# Antibody substitutions against a bacterial MOSC domain-containing protein

The target is a bacterial MOSC domain-containing protein: MSVMKKVVALFIAEDGEAPMQAVDTVQLESGKGIVGDRYYHDKGTFSEKLAGLPDRELTLIESEKIADFNQTFGFDFSSGDFRRNIVTEGVDLNSLVDQEFSIGAVRLRGIRLCEPCAHLAGVLVPELLPGMVHKAGLRAQILEDGLINISDPIQI

The starting antibody Fv, numbered sequentially along each chain: VH: QVQLVESGGGVVRPGRSLRLSCAASGFTLSDYFMNWVRQAPGKGLEWVAYIIDSGNKTYYRDSVKGRFTISRDDSKNTLYLQMNSLRTEDTAVYYCARLDFEQLSPNDAAYYMDVWGLGTTVTVSS VL: DIVMTQSPLSLSVTPGEPASISCRSSQSLDLETGLIYLDWYLQKPGHSPQLLIYLASERFSGVPDRFSGSGSGTEYTLKISRVEAEDVGVYYCMQNAFLPRTFGQGTKLEIK

Predicted structure:
Amino acid sequence: MSVMKKVVALFIAEDGEAPMQAVDTVQLESGKGIVGDRYYHDKGTFSEKLAGLPDRELTLIESEKIADFNQTFGFDFSSGDFRRNIVTEGVDLNSLVDQEFSIGAVRLRGIRLCEPCAHLAGVLVPELLPGMVHKAGLRAQILEDGLINISDPIQI
Amino acid sequence: QVQLVESGGGVVRPGRSLRLSCAASGFTLSDYFMNWVRQAPGKGLEWVAYIIDSGNKTYYRDSVKGRFTISRDDSKNTLYLQMNSLRTEDTAVYYCARLDFEQLSPNDAAYYMDVWGLGTTVTVSS
Amino acid sequence: DIVMTQSPLSLSVTPGEPASISCRSSQSLDLETGLIYLDWYLQKPGHSPQLLIYLASERFSGVPDRFSGSGSGTEYTLKISRVEAEDVGVYYCMQNAFLPRTFGQGTKLEIK
Repeated sequence: MSVMKKVVALFIAEDGEAPMQAVDTVQLESGKGIVGDRYYHDKGTFSEKLAGLPDRELTLIESEKIADFNQTFGFDFSSGDFRRNIVTEGVDLNSLVDQEFSIGAVRLRGIRLCEPCAHLAGVLVPELLPGMVHKAGLRAQILEDGLINISDPIQI
Repeated sequence: QVQLVESGGGVVRPGRSLRLSCAASGFTLSDYFMNWVRQAPGKGLEWVAYIIDSGNKTYYRDSVKGRFTISRDDSKNTLYLQMNSLRTEDTAVYYCARLDFEQLSPNDAAYYMDVWGLGTTVTVSS
Repeated sequence: DIVMTQSPLSLSVTPGEPASISCRSSQSLDLETGLIYLDWYLQKPGHSPQLLIYLASERFSGVPDRFSGSGSGTEYTLKISRVEAEDVGVYYCMQNAFLPRTFGQGTKLEIK
């Protein structure tokens, strides 16, 4: 029995301090990011540092890595607590660095890993830093405008 | 001067409740992760509870889960431990301890319990 | 739960002589960052615990340089190069990477 590669959750936040809001659909715009999200409006925690870089547009994380962190380190965080836009199932996101892939009809390119950062650890738990090294997701570039919905298939 | 002072300990019979307080001075309690650690007479240290992130999430050692509740009141700069259904094995000195966080790089940090309270004694006996 | 085992449980030392305390964890504390969340505490008689060493080898502020920590994997050591009378008390290792946080059973250091 194989696990389908799919989107299981979507999140956006109005600014870097706002709680992540679960949504059913996001609109992606190449060169800008996700409509309504903090980095689309240059209001993200790292927006000035990331300005003009292709890897600011969106972030993904594996639901499996979140579950493994909780079980191994003794926590109970939900998928939205990690402040990534797209939560995936059945996909090895680390293998997508420098690769093109699709979610639904939208084409994307993996740029580099999202590593856990001290800002997020200061908001959640310090154990996040040692616990999620190389497991905290992928930064991606949007190659084509489009919509992504929960349950959309992911094709490599 | 950074300080933690516990209070609320005492002698109680099994099955009763106590509420411990830990008053912080010289720093803002809500900026830190906080722990309770206990020490039974003549025994070693034992971690009890941990509170994080504005008090939204709490974690406990298995032997106290469901009986003890860690909380804090930011307006009073005070940490609490509500201890219900006390047992003789809960007899100990209870310490609160501040977990400090020191960023070493964008992706690395040190964290450690740098400030400990004076302790308050809880005795559960029939 | 990660079990931390200290040896010896008791140590009697002539002032000016070295001391060494071992701590073994039931599983490796190595993490991919290379940082090891293993701390040492001293509890002097009648006092609350005080931090000596964090990250296995880093001395906390104000701790004399006669204290040093080392180790990796499952084996850790606290050394005191020349024991002084003020070093009397109980020494605890603690792993600080995983919940529940767990302490060793303690090593009592006394002066001969």

All structures here are computed models, and the binding outcomes are predictions drawn from them, not measurements.

## The heavy-chain loops

Problem: Heavy K57 forms a salt bridge with target D76, hydrogen-bonds to its backbone and rests against target F77. What does heavy K57M do?

Solution: Predicted binding is far weaker, so the starting design remains the baseline. The complex cannot be modeled reliably. Methionine has similar reach but no charge, suggesting that pairing with the aspartate matters.

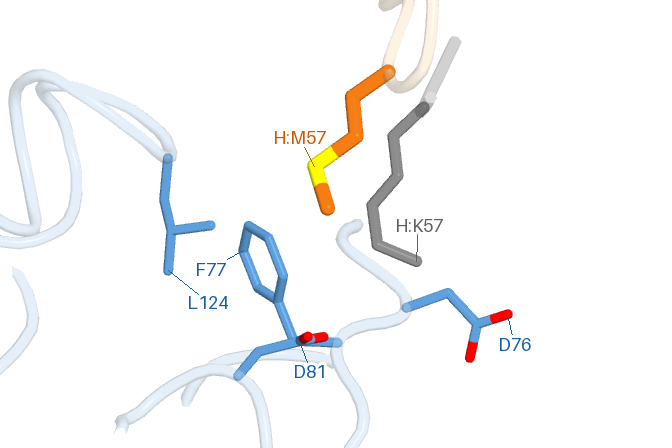
Heavy K57M near target D76, F77, D81 and L124, with the old side chain gray, the new one orange and target residues blue. The close-ups each come from a single predicted structure, whose polar contacts are dashed; the description keeps to bonds found in a majority of the models.

Problem: Heavy F101 contacts target A118, A121, P126 and L129, while light A97 only grazes target F73 and E127. How does heavy F101M/light A97L fare?

Solution: It ranks far higher and becomes the baseline. Heavy M101 trades target L129 for G122, light L97 meets target F73 and P130, and light E32 loses target V133. Leucine may fill a hydrophobic gap and flexible methionine may fit the helix better, but neither substitution is tested alone.

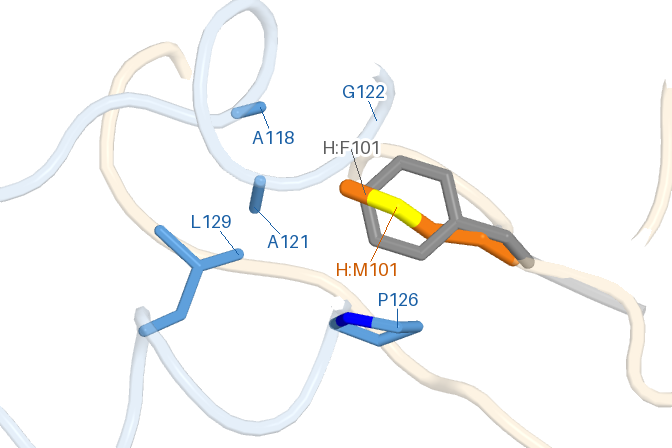
Heavy F101M beside target A118, A121, G122, P126 and L129.

Problem: Heavy Y111 lies against target P126, E127 and P130. What follows from heavy Y111N?

Solution: The substitution is predicted to diminish binding sharply and is dropped. No dependable bound arrangement emerges. A small, polar asparagine probably cannot cover the prolines as an aromatic ring does.

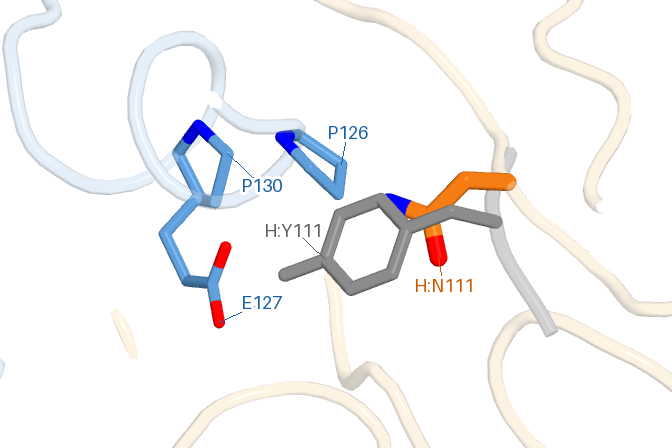
Heavy Y111N beside target P126, E127 and P130.

Problem: Heavy F33 covers target L124, V125 and P126, and heavy N107 hydrogen-bonds to the target P116 backbone. Where does heavy F33T/N107H rank?

Solution: Far lower, so the baseline stands. Heavy H107 keeps the hydrogen bond and adds contact with target E115, but heavy T33 has no stable contact. Heavy Y50 and Y111 also lose some packing. Removing the ring from a hydrophobic patch is a plausible cause, though histidine may contribute.

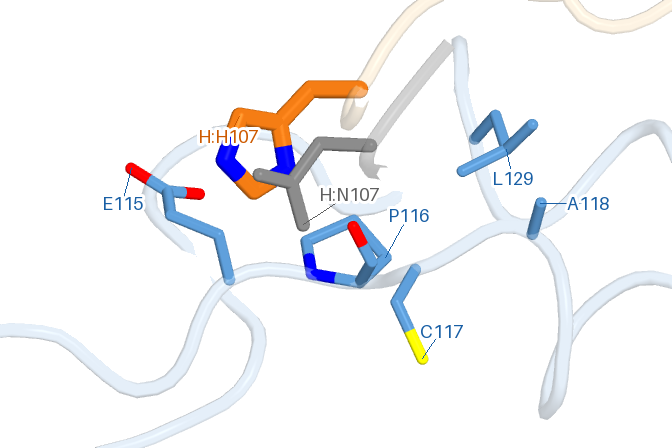
Heavy N107H near target E115, P116, C117 and A118.

## Around the target helices

Problem: Light L31 touches target P130. What is the effect of light L31T?

Solution: It is predicted to boost binding and joins the baseline. Threonine still touches target P130. Light E32 regains target V133 but loses a hydrogen bond to target H134, and heavy I52 leaves target F77. The smaller residue may let the loop settle, although these mixed changes do not clearly explain the gain.

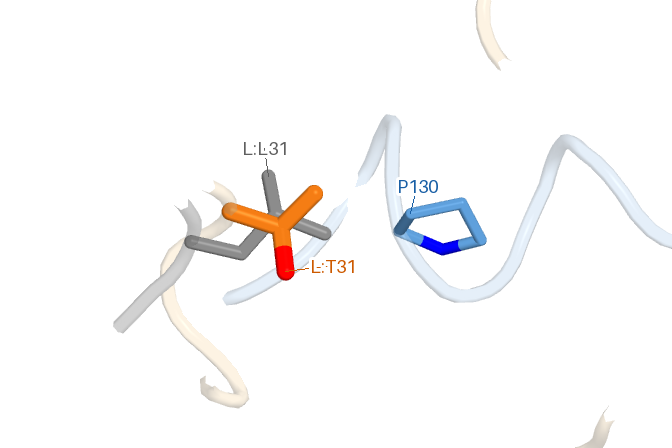
Light L31T beside target P130.

Problem: Heavy Q103 rests on target A118. How does heavy Q103E compare?

Solution: Predicted binding is essentially unchanged, and glutamine stays. Glutamate makes the same contact, suggesting that their shared shape matters more here than charge.

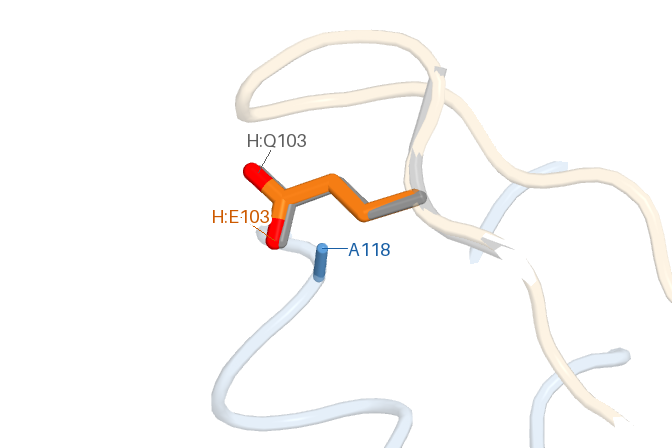
Heavy Q103E beside target A118.

Problem: Light R101 forms a salt bridge with target E127. What happens with light R101K?

Solution: The candidate ranks about level with the baseline, which keeps arginine. Lysine preserves the salt bridge, so either positive group appears adequate.

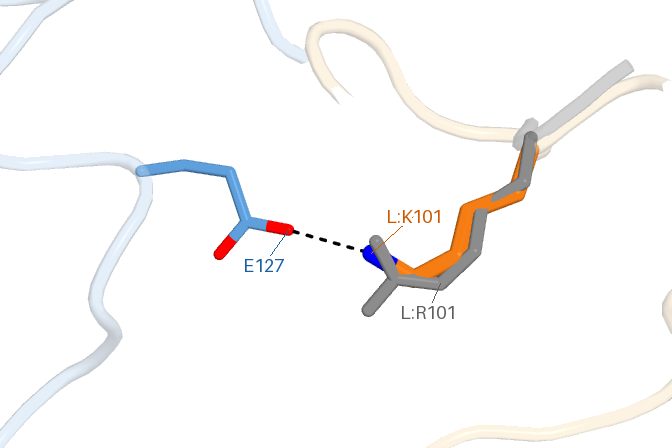
Light R101K beside target E127.

## The target stretch from F73 to F77

Problem: Heavy I52 touches target V125. Light L99 contacts target F75 and shares a backbone hydrogen bond with target F73. What does heavy I52W/light L99I do?

Solution: Predicted binding is much weaker, and neither substitution is kept. Heavy W52 contacts target L124 instead, while light I99 retains its contacts and adds target G74. Heavy K57 gains a salt bridge to target D81, but heavy Y50 loses target F75. Tryptophan's bulk or isoleucine's branching may disturb neighboring packing.

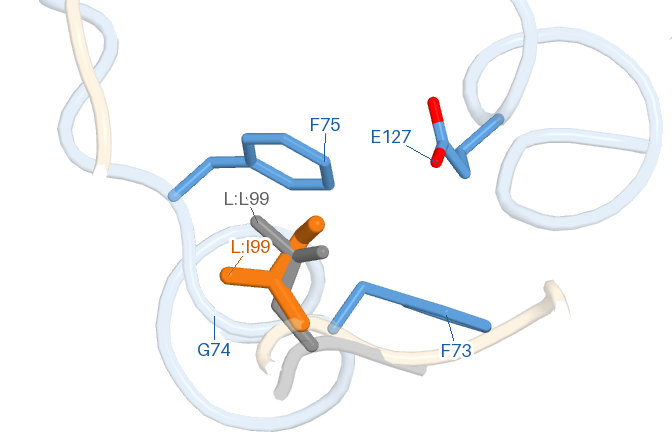
Light L99I near target F73, G74, F75 and E127.

Problem: Heavy K57 pairs with target D76 and leans on target F77. How does heavy K57Y fare?

Solution: It ranks far lower, so lysine stays. Tyrosine touches target F77 and hydrogen-bonds to target D81, but the salt bridge is gone. Together with the methionine result, this points to a need for positive charge.

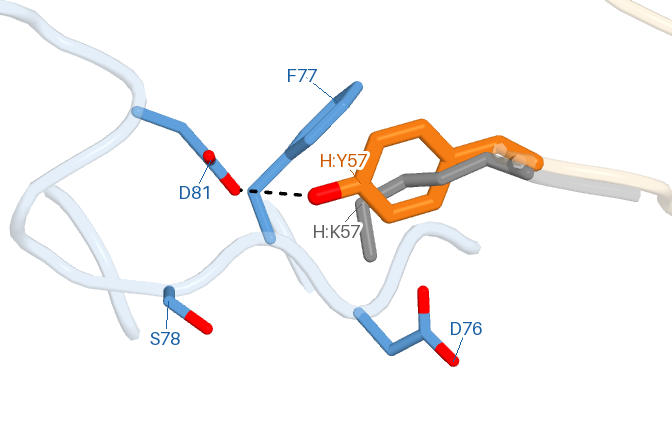
Heavy K57Y near target D76, F77, S78 and D81.

Problem: Heavy A109 just brushes target L129, while light L99 meets target F75 and the target F73 backbone. What comes of heavy A109G/light L99F?

Solution: The pair is predicted to diminish binding greatly and is set aside. Its placement on the target is too uncertain to read contacts. Glycine may loosen the heavy loop, or phenylalanine may crowd the light one.

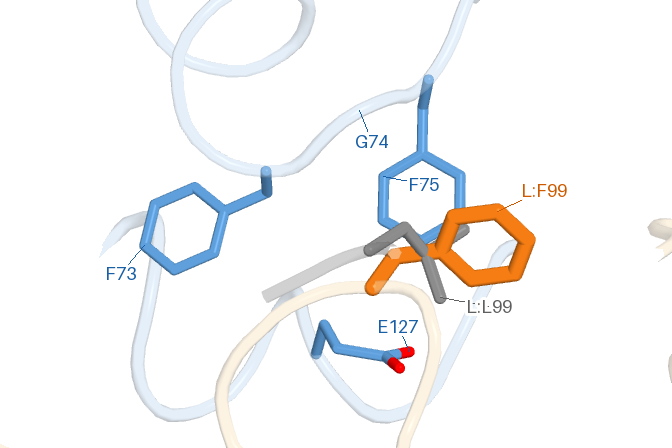
Light L99F near target F73, G74, F75 and E127.

## Along CDR-H2

Problem: Heavy Y50 contacts target F75 and E127, hydrogen-bonding to the latter. What does heavy Y50F change?

Solution: Predicted binding stays about the same, and the baseline keeps tyrosine. Phenylalanine lies against target V125 instead, and heavy Y111 loses target P130. The hydroxyl seems dispensable, perhaps because the new hydrophobic contact compensates.

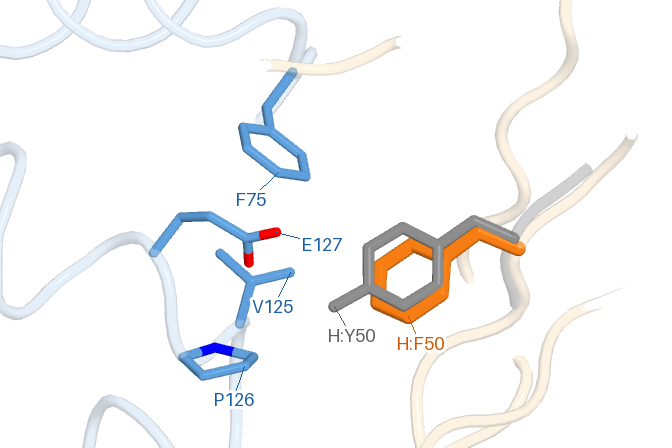
Heavy Y50F near target F75, V125, P126 and E127.

Problem: Heavy Y59 lies against target F75 and D76 and hydrogen-bonds to the aspartate. Heavy L99 scarcely reaches target P126. Where does heavy Y59L/L99F rank?

Solution: It ranks much lower and is dropped. Heavy F99 now rests on target P126, but heavy L59 retains only target F75. Heavy F33 and Y50 lose packing too. Losing target D76 may be costly, as may crowding by the new ring; this candidate cannot separate the two.

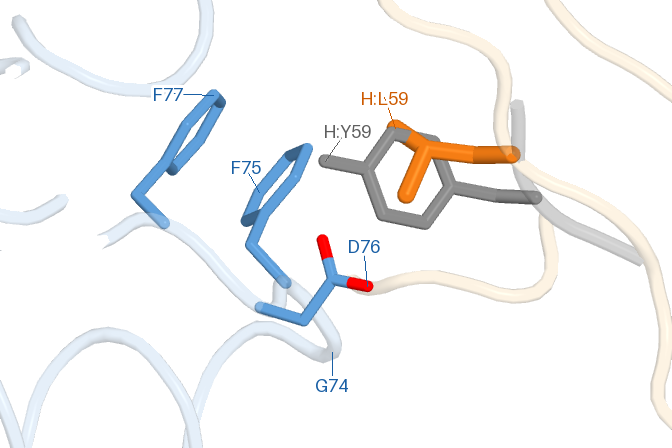
Heavy Y59L near target G74, F75, D76 and F77.

Problem: Heavy D53 makes only glancing contact with target G122 and V123. What is the effect of heavy D53R?

Solution: Predicted binding is stronger, and this becomes the baseline. Arginine lies against target G122 and hydrogen-bonds to its backbone. A long hydrogen-bond donor probably suits a backbone carbonyl better than a short, negative aspartate does.

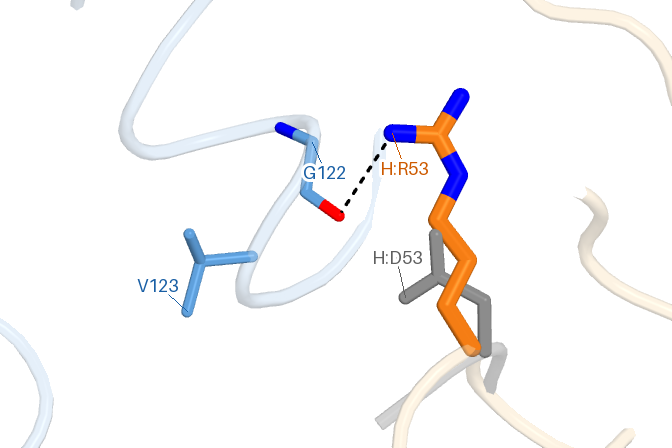
Heavy D53R beside target G122 and V123.

Problem: Heavy Y59 covers target F75 and hydrogen-bonds to target D76. How does heavy Y59N compare?

Solution: It ranks lower, so tyrosine stays. Asparagine bonds to the target G74 backbone instead, and light L99 loses its backbone bond to target F73. Consistent with the leucine candidate, this position seems to favor both a ring and a far-reaching hydroxyl.

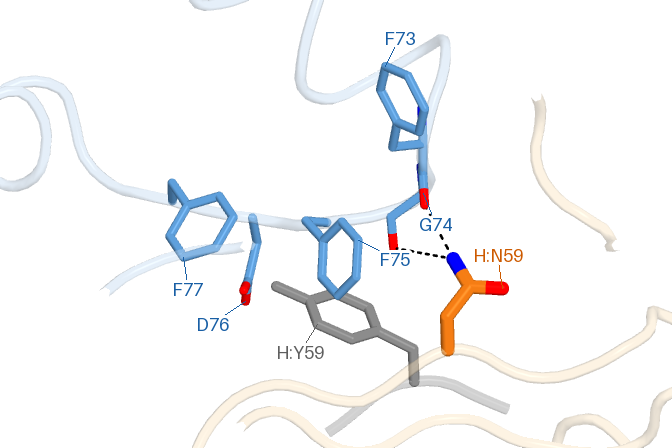
Heavy Y59N near target F73, G74, F75 and D76.

## The whole interface

The best design carries heavy D53R/F101M and light L31T/A97L, and its predicted binding is far stronger than that of the start.

Its sequence: VH: QVQLVESGGGVVRPGRSLRLSCAASGFTLSDYFMNWVRQAPGKGLEWVAYIIRSGNKTYYRDSVKGRFTISRDDSKNTLYLQMNSLRTEDTAVYYCARLDMEQLSPNDAAYYMDVWGLGTTVTVSS VL: DIVMTQSPLSLSVTPGEPASISCRSSQSLDTETGLIYLDWYLQKPGHSPQLLIYLASERFSGVPDRFSGSGSGTEYTLKISRVEAEDVGVYYCMQNLFLPRTFGQGTKLEIK

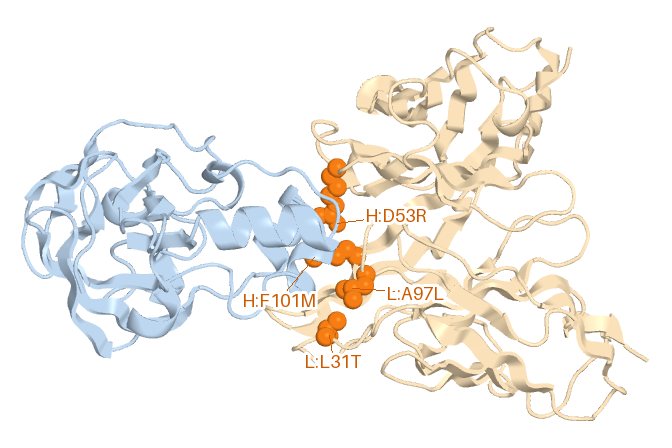
The final complex, with the target pale blue, the binder pale orange and side chains that differ from the start as orange spheres.

The predictions favor hydrophobic cover over the target helices, with aromatic rings at heavy 33 and 111 around target P126, and methionine at heavy 101 together with leucine at light 97. Beside target P130, light 31 does better as threonine than as leucine.

They also favor well-placed polar partners: lysine at heavy 57 and tyrosine at heavy 59 for target D76, arginine or lysine at light 101 for target E127, and arginine at heavy 53 for the target G122 backbone. Heavy 50 accepts tyrosine or phenylalanine, and heavy 103 glutamine or glutamate.

The models argue against neutralizing heavy 57 or shrinking heavy 59 or 111. More tentatively, because these substitutions appear only in pairs, they disfavor shrinking heavy 33, adding bulk at heavy 52 or 99, and replacing the leucine at light 99.